Engineer: The Roadblock/LAMTOR2 domain-containing protein from a Euryarchaeota archaeon presents a strand edge that needs hydrogen-bond partners, next to a largely nonpolar helical face that needs covering. A minibinder has to satisfy both at once.

The target sequence is: MASLVDGDVVGASPNLDGLLGAFLGEVPDATGVLVTGESGNPIASKLAAERIQLIAASAMATLAAWAGEVVAANLRLSGMWGVTIEGPTWKVIVAPTPSHAAVVLVTLEKPSDAPRVQRALPGLLRAVDRSLGGRKTQ

The starting binder, of 82 residues, is: MGWLHIKLKDEISPGQFSDIAAEVFKHLLNGSPDMTEEEREELKEAFEEFIESLKKNGEYNRPALERLKRLIKAELDKARRR

A model of the two together, with the target as the first chain:
Amino acid sequence: MASLVDGDVVGASPNLDGLLGAFLGEVPDATGVLVTGESGNPIASKLAAERIQLIAASAMATLAAWAGEVVAANLRLSGMWGVTIEGPTWKVIVAPTPSHAAVVLVTLEKPSDAPRVQRALPGLLRAVDRSLGGRKTQ
Amino acid sequence: MGWLHIKLKDEISPGQFSDIAAEVFKHLLNGSPDMTEEEREELKEAFEEFIESLKKNGEYNRPALERLKRLIKAELDKARRR
């Protein structure tokens, strides 16, 4: 599979690309970020290497976000933004935007300040919603 | 506000997003007390069809994804009504 570089998936609006770049600059512990749409399609990304997996990552983010909401609801947990999935050397943080127009996935390598990334992510989620059409769900 | 935390015990490479999705999906199935056996099997079938297409061909099986989304949304609506 051919590796993708940044820019190979550039077809997203300049506003989204700028938002993702600014986010990665603000929270350097995040190594990559992806926005996927309502249909589970990748919309924008700054995800280094392994971009052959962009479609799989978008599908995973979409399913994890939706499944996480069900799990949270079944556990009577309110106020949940999304889910953090932790492996031995990495973490992936996934959350729907408030309008559910998109899902955002963030990658981190360990060691990292995941709480700092989590604190910054709601701002990005709202900004993505505004970029996609100003939808509000809260 | 908070974040759900799912810790994976399997040795999954960070680039194997389809395998990560499968593990998260297992948590959905195990954590849904009001899901009937028929609903559970329907959800499993749709998920497996979708993931196999991704793993085998790198293809996006949109009908299976849309079916998954409908089934998951139905579970969410049920959970919120409880």

Analyst: The structures and the direction of every binding change are computed predictions, with no measurement to confirm them. The binder's opening strand pairs with the target backbone from W81 to E86, while its three helices cover the target helix carrying M60, L63 and V70.

Engineer: What happens with the binder substitutions L4R and P33V?

Analyst: This mutant comes out far behind the starting baseline in the prediction. Binder L4 sits among target G68, V71, M80 and V83, and loop residue P33 meets target N74. Burying arginine's charge in that nonpolar pocket is a likely cost, but the mutant cannot be placed reliably.

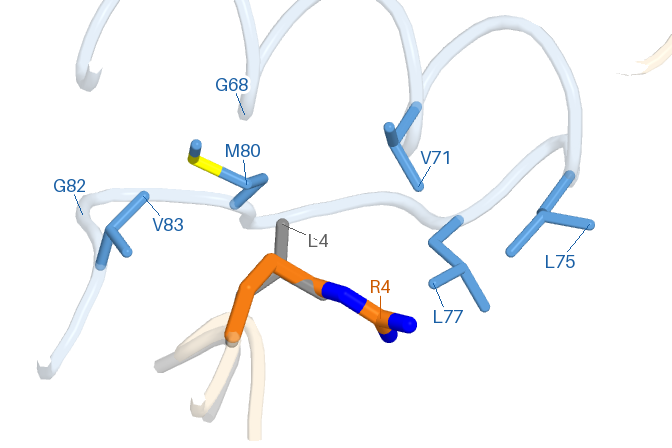
L4R is shown with target G68, V71, M80 and V83, the old side chain in gray, the new in orange and target residues in blue. Throughout, dashed lines are the polar contacts of just the one model drawn; the discussion ignores those that don't recur across predictions.

Engineer: And V24A, F50M and G58V?

Analyst: Predicted affinity is much lower. From the binder's first two helices, V24 contacts target A64 and I85, and F50 contacts target A59 and L63. Loop residue G58 only grazes target I55. Lost nonpolar bulk or a strained loop could be responsible, but there is no dependable structure to decide.

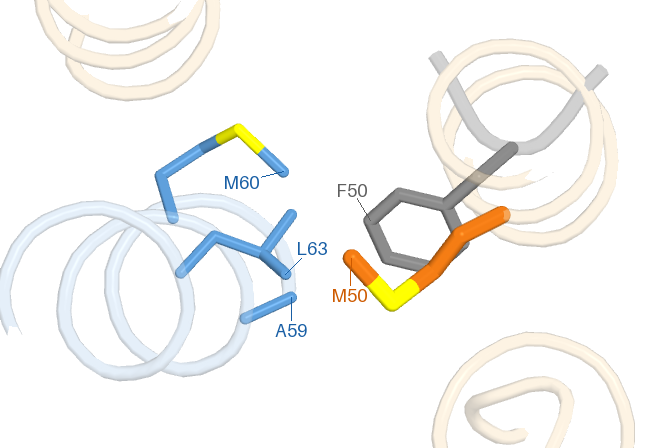
F50M is shown with target A59, M60 and L63.

Engineer: What about M1S with A21Y?

Analyst: It comes out behind in the prediction. Serine gives up methionine's contacts with target G79 and W81. Tyrosine keeps target M60 and adds A61 and A64, but binder F17, I20 and F47 each lose contact with part of that helix, suggesting that the ring displaces its neighbours.

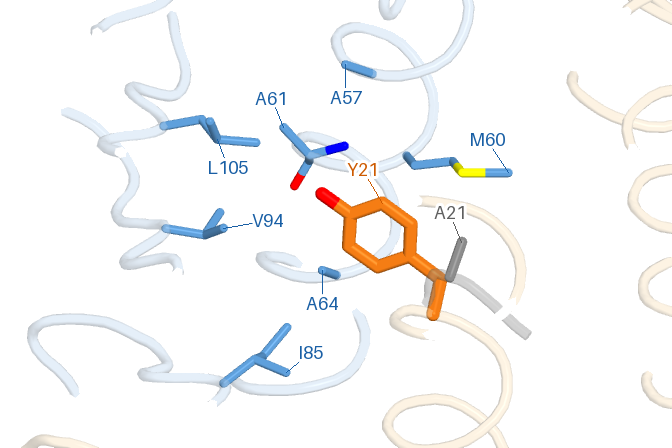
A21Y is shown with target M60, A61 and A64.

Engineer: How do M1P and L28F fare?

Analyst: Predicted affinity is higher, and this becomes the baseline. Proline keeps target G79 and W81 and adds M80, while phenylalanine covers target A67 and V70 as leucine did. Binder F17 also gains a backbone hydrogen bond to target Q53. A stiffer terminus or a broader nonpolar face could help.

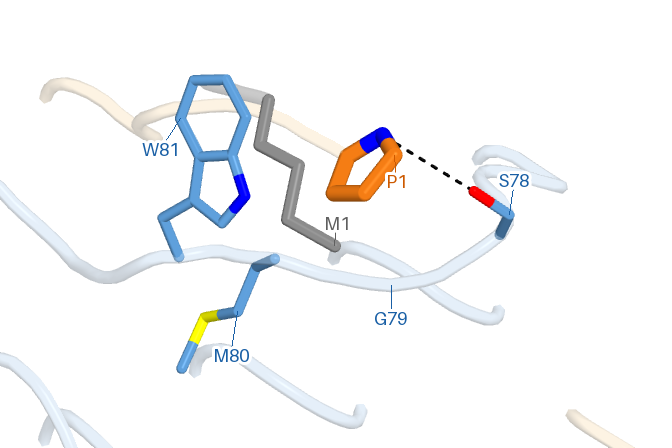
M1P is shown with target G79, M80 and W81, the old binder overlaid on the new pose.

Engineer: What do L4K, Q16F and R82M do?

Analyst: They put the mutant far behind in the prediction. Lysine loses leucine's pocket and its backbone bonds to target G82 and T84, and the binder shifts. Its F16 finds no stable partner, and M82 only skims target R76. Charge at position 4 again seems the likeliest cause.

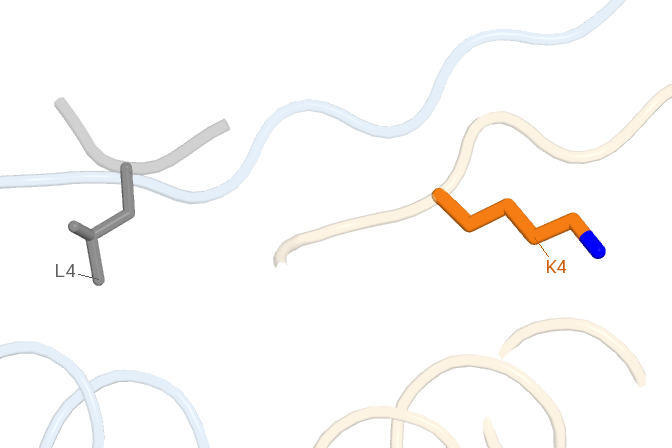
L4K is shown with the old binder overlaid on the new pose.

Engineer: And P1G with L4I?

Analyst: Predicted affinity is about the same, so the baseline stays. Isoleucine preserves the strand pairing and contacts with target V71, M80 and V83, so the pocket appears to accept a similar hydrophobe. Glycine trades proline's packing for a backbone hydrogen bond to target S78.

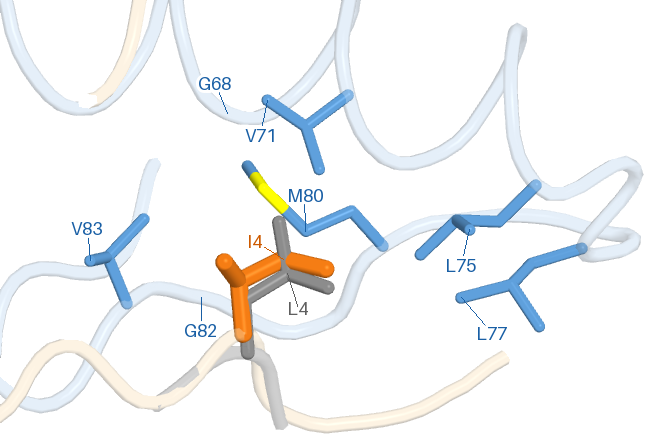
L4I is shown with target G68, V71, M80 and V83.

Engineer: What about H5Y and I20Y?

Analyst: Predicted affinity is much lower. Both tyrosines keep the old target partners: T84 and E86 for position 5, M60 and W90 for position 20. Binder K7 loses target E86, binder I12 stops packing against target W90, and binder F17 loses its bond to target Q53. These changes don't readily explain so large a drop.

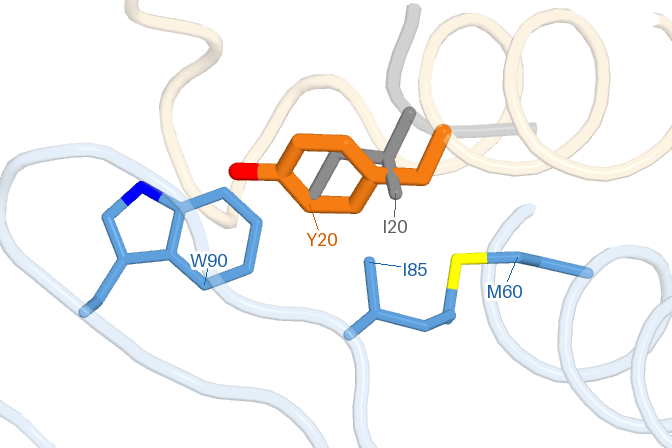
I20Y is shown with target M60, I85 and W90.

Engineer: How does K7V with F47Y compare?

Analyst: It comes out behind in the prediction. Valine scarcely reaches target E86, which lysine lay against. Tyrosine still meets target L63, but may pay for bringing a hydroxyl into nonpolar surroundings.

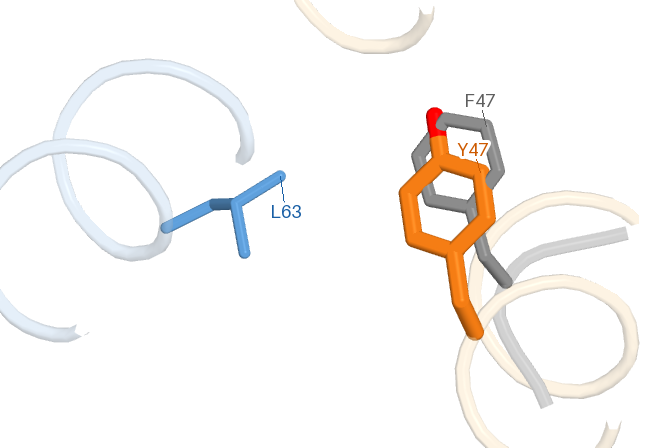
F47Y is shown with target L63.

Engineer: And L65F with E75Q, in the third helix?

Analyst: This mutant comes out ahead in the prediction, and both substitutions are kept. Leucine touched target W66, whereas phenylalanine spans target S39, G40, A59, T62 and L63, plausibly filling space between loop and helix. Glutamine keeps the contact with target V70 while removing a charge beside it, which may also help.

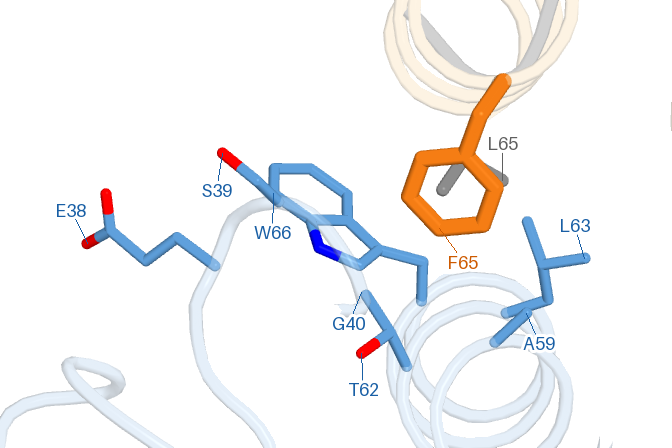
L65F is shown with target S39, G40, A59, T62, L63 and W66.

Engineer: What does K7V do alongside K69R?

Analyst: The prediction is about level, and neither is kept. Valine again mostly loses target E86, while arginine exchanges a marginal contact with target E38 for one with W66. This hints that F47Y caused the earlier loss, although arginine could be compensating here.

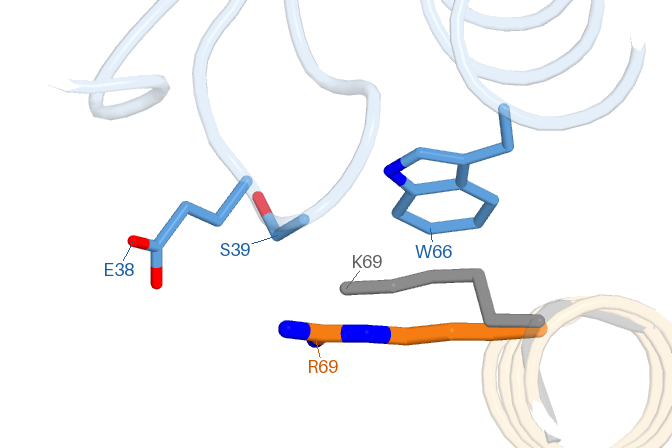
K69R is shown with target E38, S39 and W66.

Engineer: What about I20V and L54K?

Analyst: Predicted affinity is lower. Valine adds target M60 and I85 to its contact with W90. However, binder L54 covered target I52, I55 and A56, and lysine only brushes that patch, probably because a charged side chain suits it poorly.

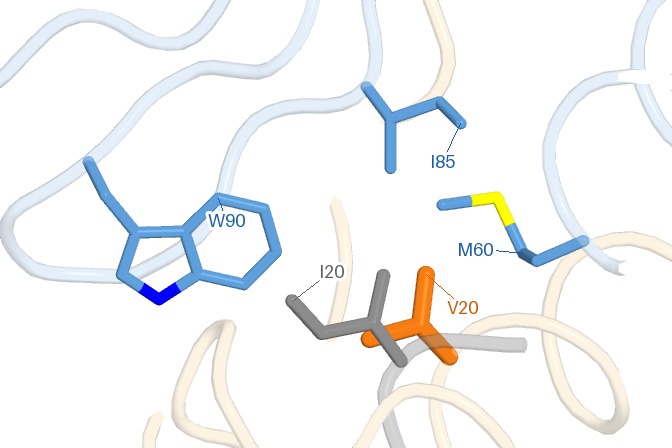
I20V is shown with target M60, I85 and W90.

Engineer: How do P14W, R80M and R82E fare?

Analyst: They come out far behind in the prediction. Tryptophan keeps target W90 and adds E109, and methionine rests on target A73. Glutamate might be expected to attract target R76, yet position 82 loses its hydrogen bonds to target N74 and R76. Binder I12 also loses its backbone bond to target W90, so either region could be responsible.

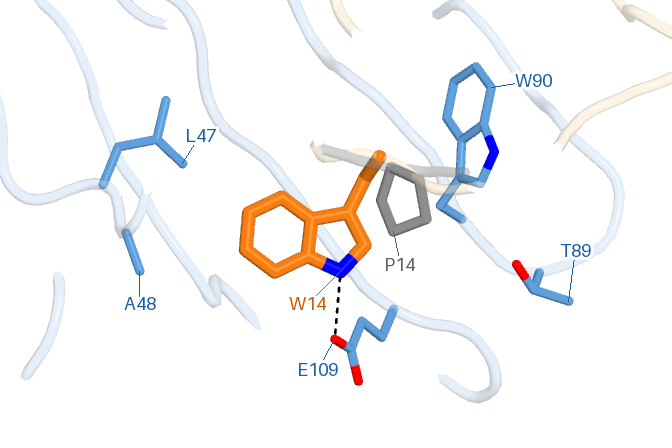
P14W is shown with target L47, W90 and E109.

Engineer: And G2E, P14L and K69R?

Analyst: Predicted affinity is higher, and all three enter the baseline. Glutamate contacts target L77, and its backbone extends the strand pairing to target G79. Leucine reaches target T107 as well as W90, and arginine hydrogen-bonds to the backbone of target E38. Each is a plausible gain, but none is isolated.

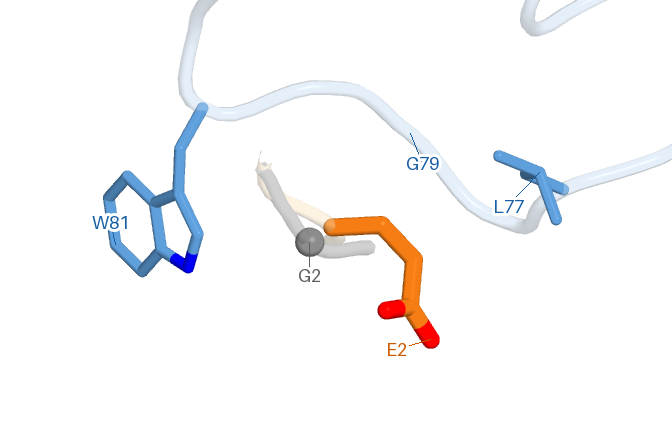
G2E is shown with target L77, G79 and W81.

Engineer: What happens with L4T, H5Y and Y60M?

Analyst: The mutant comes out behind in the prediction. Threonine holds the backbone pairing but loses target G68, V71 and M80, probably being too small and polar for the pocket. Tyrosine keeps histidine's partners. Methionine touches target G40 and I55 but gives up a hydrogen bond to target S39.

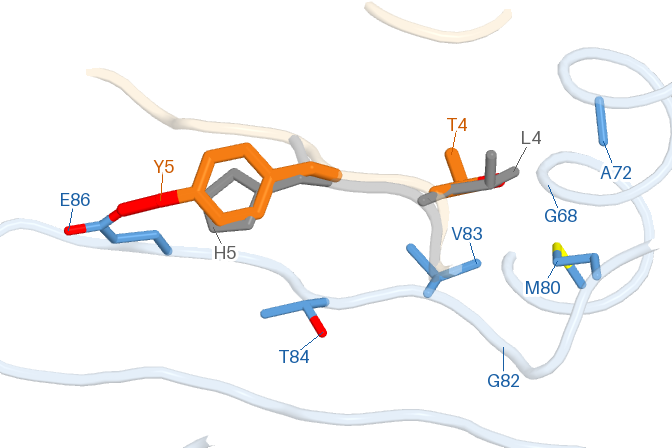
L4T and H5Y are shown with target G68, M80, V83, T84 and E86.

Engineer: And H5T with Q16N?

Analyst: Predicted affinity is essentially unchanged, and the baseline stands. Threonine touches target E86 without histidine's hydrogen bond, and asparagine drops a faint contact with target Q53. New bonds from binder E11 to target T89 may offset the losses.

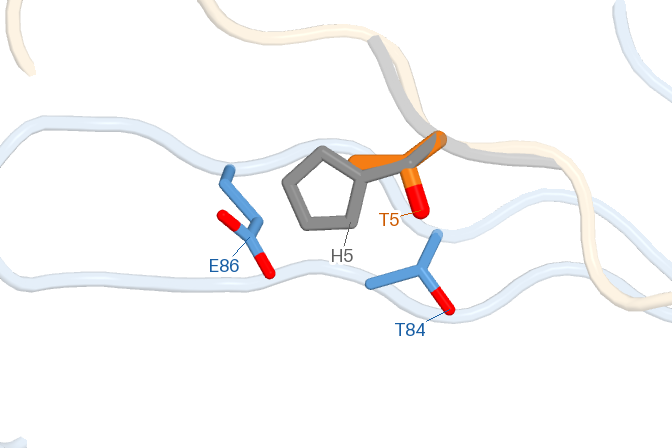
H5T is shown with target T84 and E86.

Engineer: What about S32M and D34N, in the loop after the first helix?

Analyst: They come out about level in the prediction and are not kept. Methionine reaches target A67 and V70, where serine had no lasting contact. Binder F28 meanwhile leaves target V70 for A64 and G68, so coverage may simply be redistributed. Position 34 stays at the fringe of target N74.

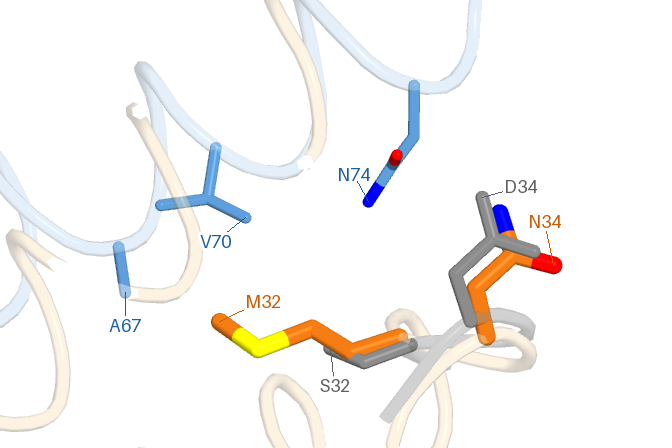
S32M and D34N are shown with target A67, V70 and N74.

Engineer: And G31L together with S32M and D34N?

Analyst: Predicted affinity again roughly matches the baseline, which stays. Leucine adds a contact with target V71 that glycine lacked, and the other two behave as before. The extra nonpolar contact brings no evident benefit.

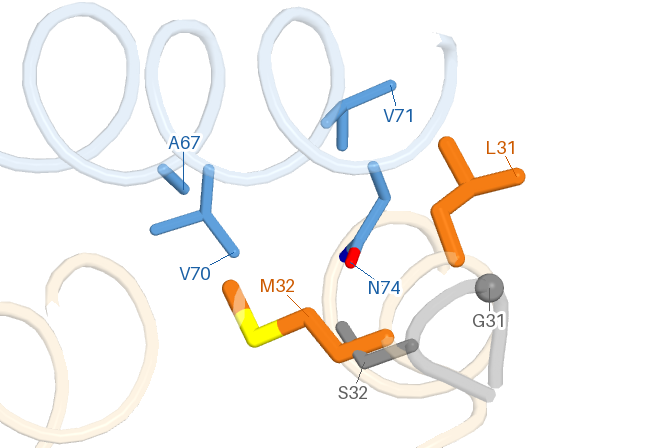
S32M and G31L are shown with target A67, V70, V71 and N74.

Engineer: How do W3T, F65V and Q75V compare?

Analyst: Predicted affinity is far lower, and the binder's placement is uncertain. Its W3 lay across target W81, G82, I93, A95 and Q118, its F65 bridged the target's loop and helix, and its Q75 met target V70. Shrinking two aromatics probably leaves gaps, though their separate effects are unknown.

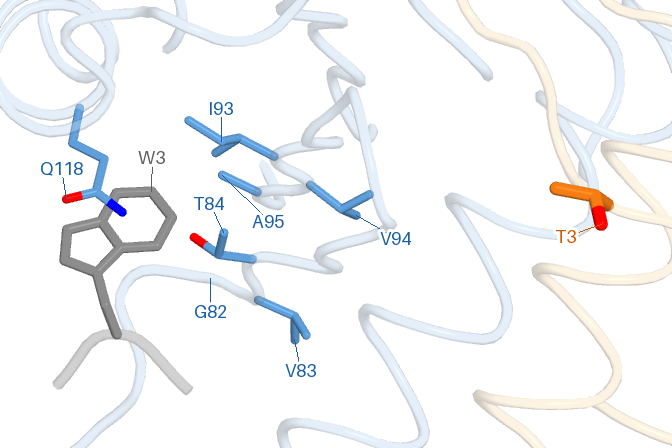
W3T is shown with target G82, I93, A95 and Q118, the mutant overlaid on the baseline's pose.

Engineer: What about L4E with L76I?

Analyst: It comes out far behind in the prediction, without a trustworthy binding geometry. Glutamate would bring a negative charge into the target pocket lined by V71, M80 and V83, which seems to reject either sign. Isoleucine could also disturb the third helix's contact with target E69 and V70.

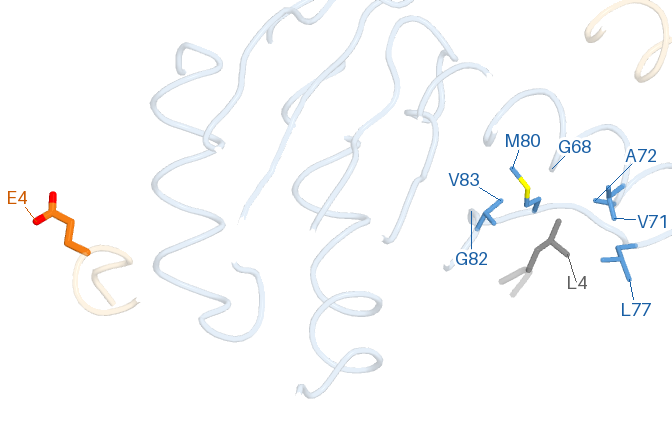
L4E is shown with target G68, V71, M80 and V83, the mutant overlaid on the baseline's pose.

Engineer: Which design is best overall?

Analyst: It is the baseline carrying M1P, G2E, P14L, L28F, L65F, K69R and E75Q. Its predicted affinity is far higher than the starting binder's, and its interface is modelled with confidence.

Its sequence is: PEWLHIKLKDEISLGQFSDIAAEVFKHFLNGSPDMTEEEREELKEAFEEFIESLKKNGEYNRPAFERLRRLIKAQLDKARRR

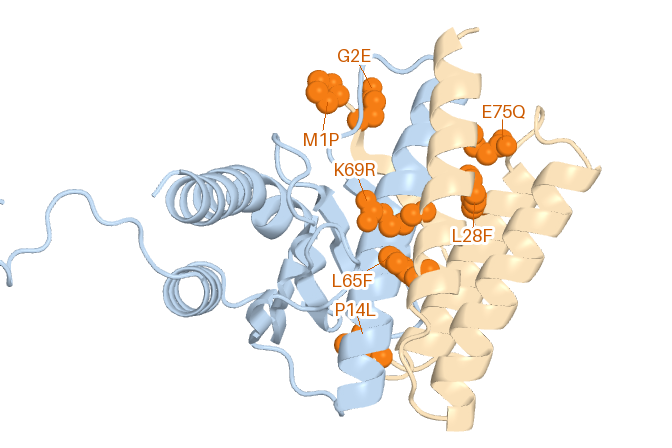
The final complex is shown with the target in pale blue, the binder in pale orange and the substituted side chains as orange spheres.

Engineer: So what does this target want from a binder?

Analyst: The predictions favor a binder strand paired along target G79 to E86, with tryptophan at binder position 3 and leucine or isoleucine at 4. Across the target helix, they favor nonpolar cover from binder F17, F28, F47, F50, L54 and F65. At the edges, the favored binder has P1 and E2 by the strand's start, L14 against target W90, and R69 bonded to the backbone of target E38.

They disfavor charge or a small polar residue at binder position 4, lysine at 54, tyrosine at 20, 21 or 47, and smaller side chains at 3, 24, 50 and 65. Extra hydrophobes at 31 and 32 offer no clear predicted gain. Because the substitutions come in groups, these preferences are inferences, with the most consistent support at position 4.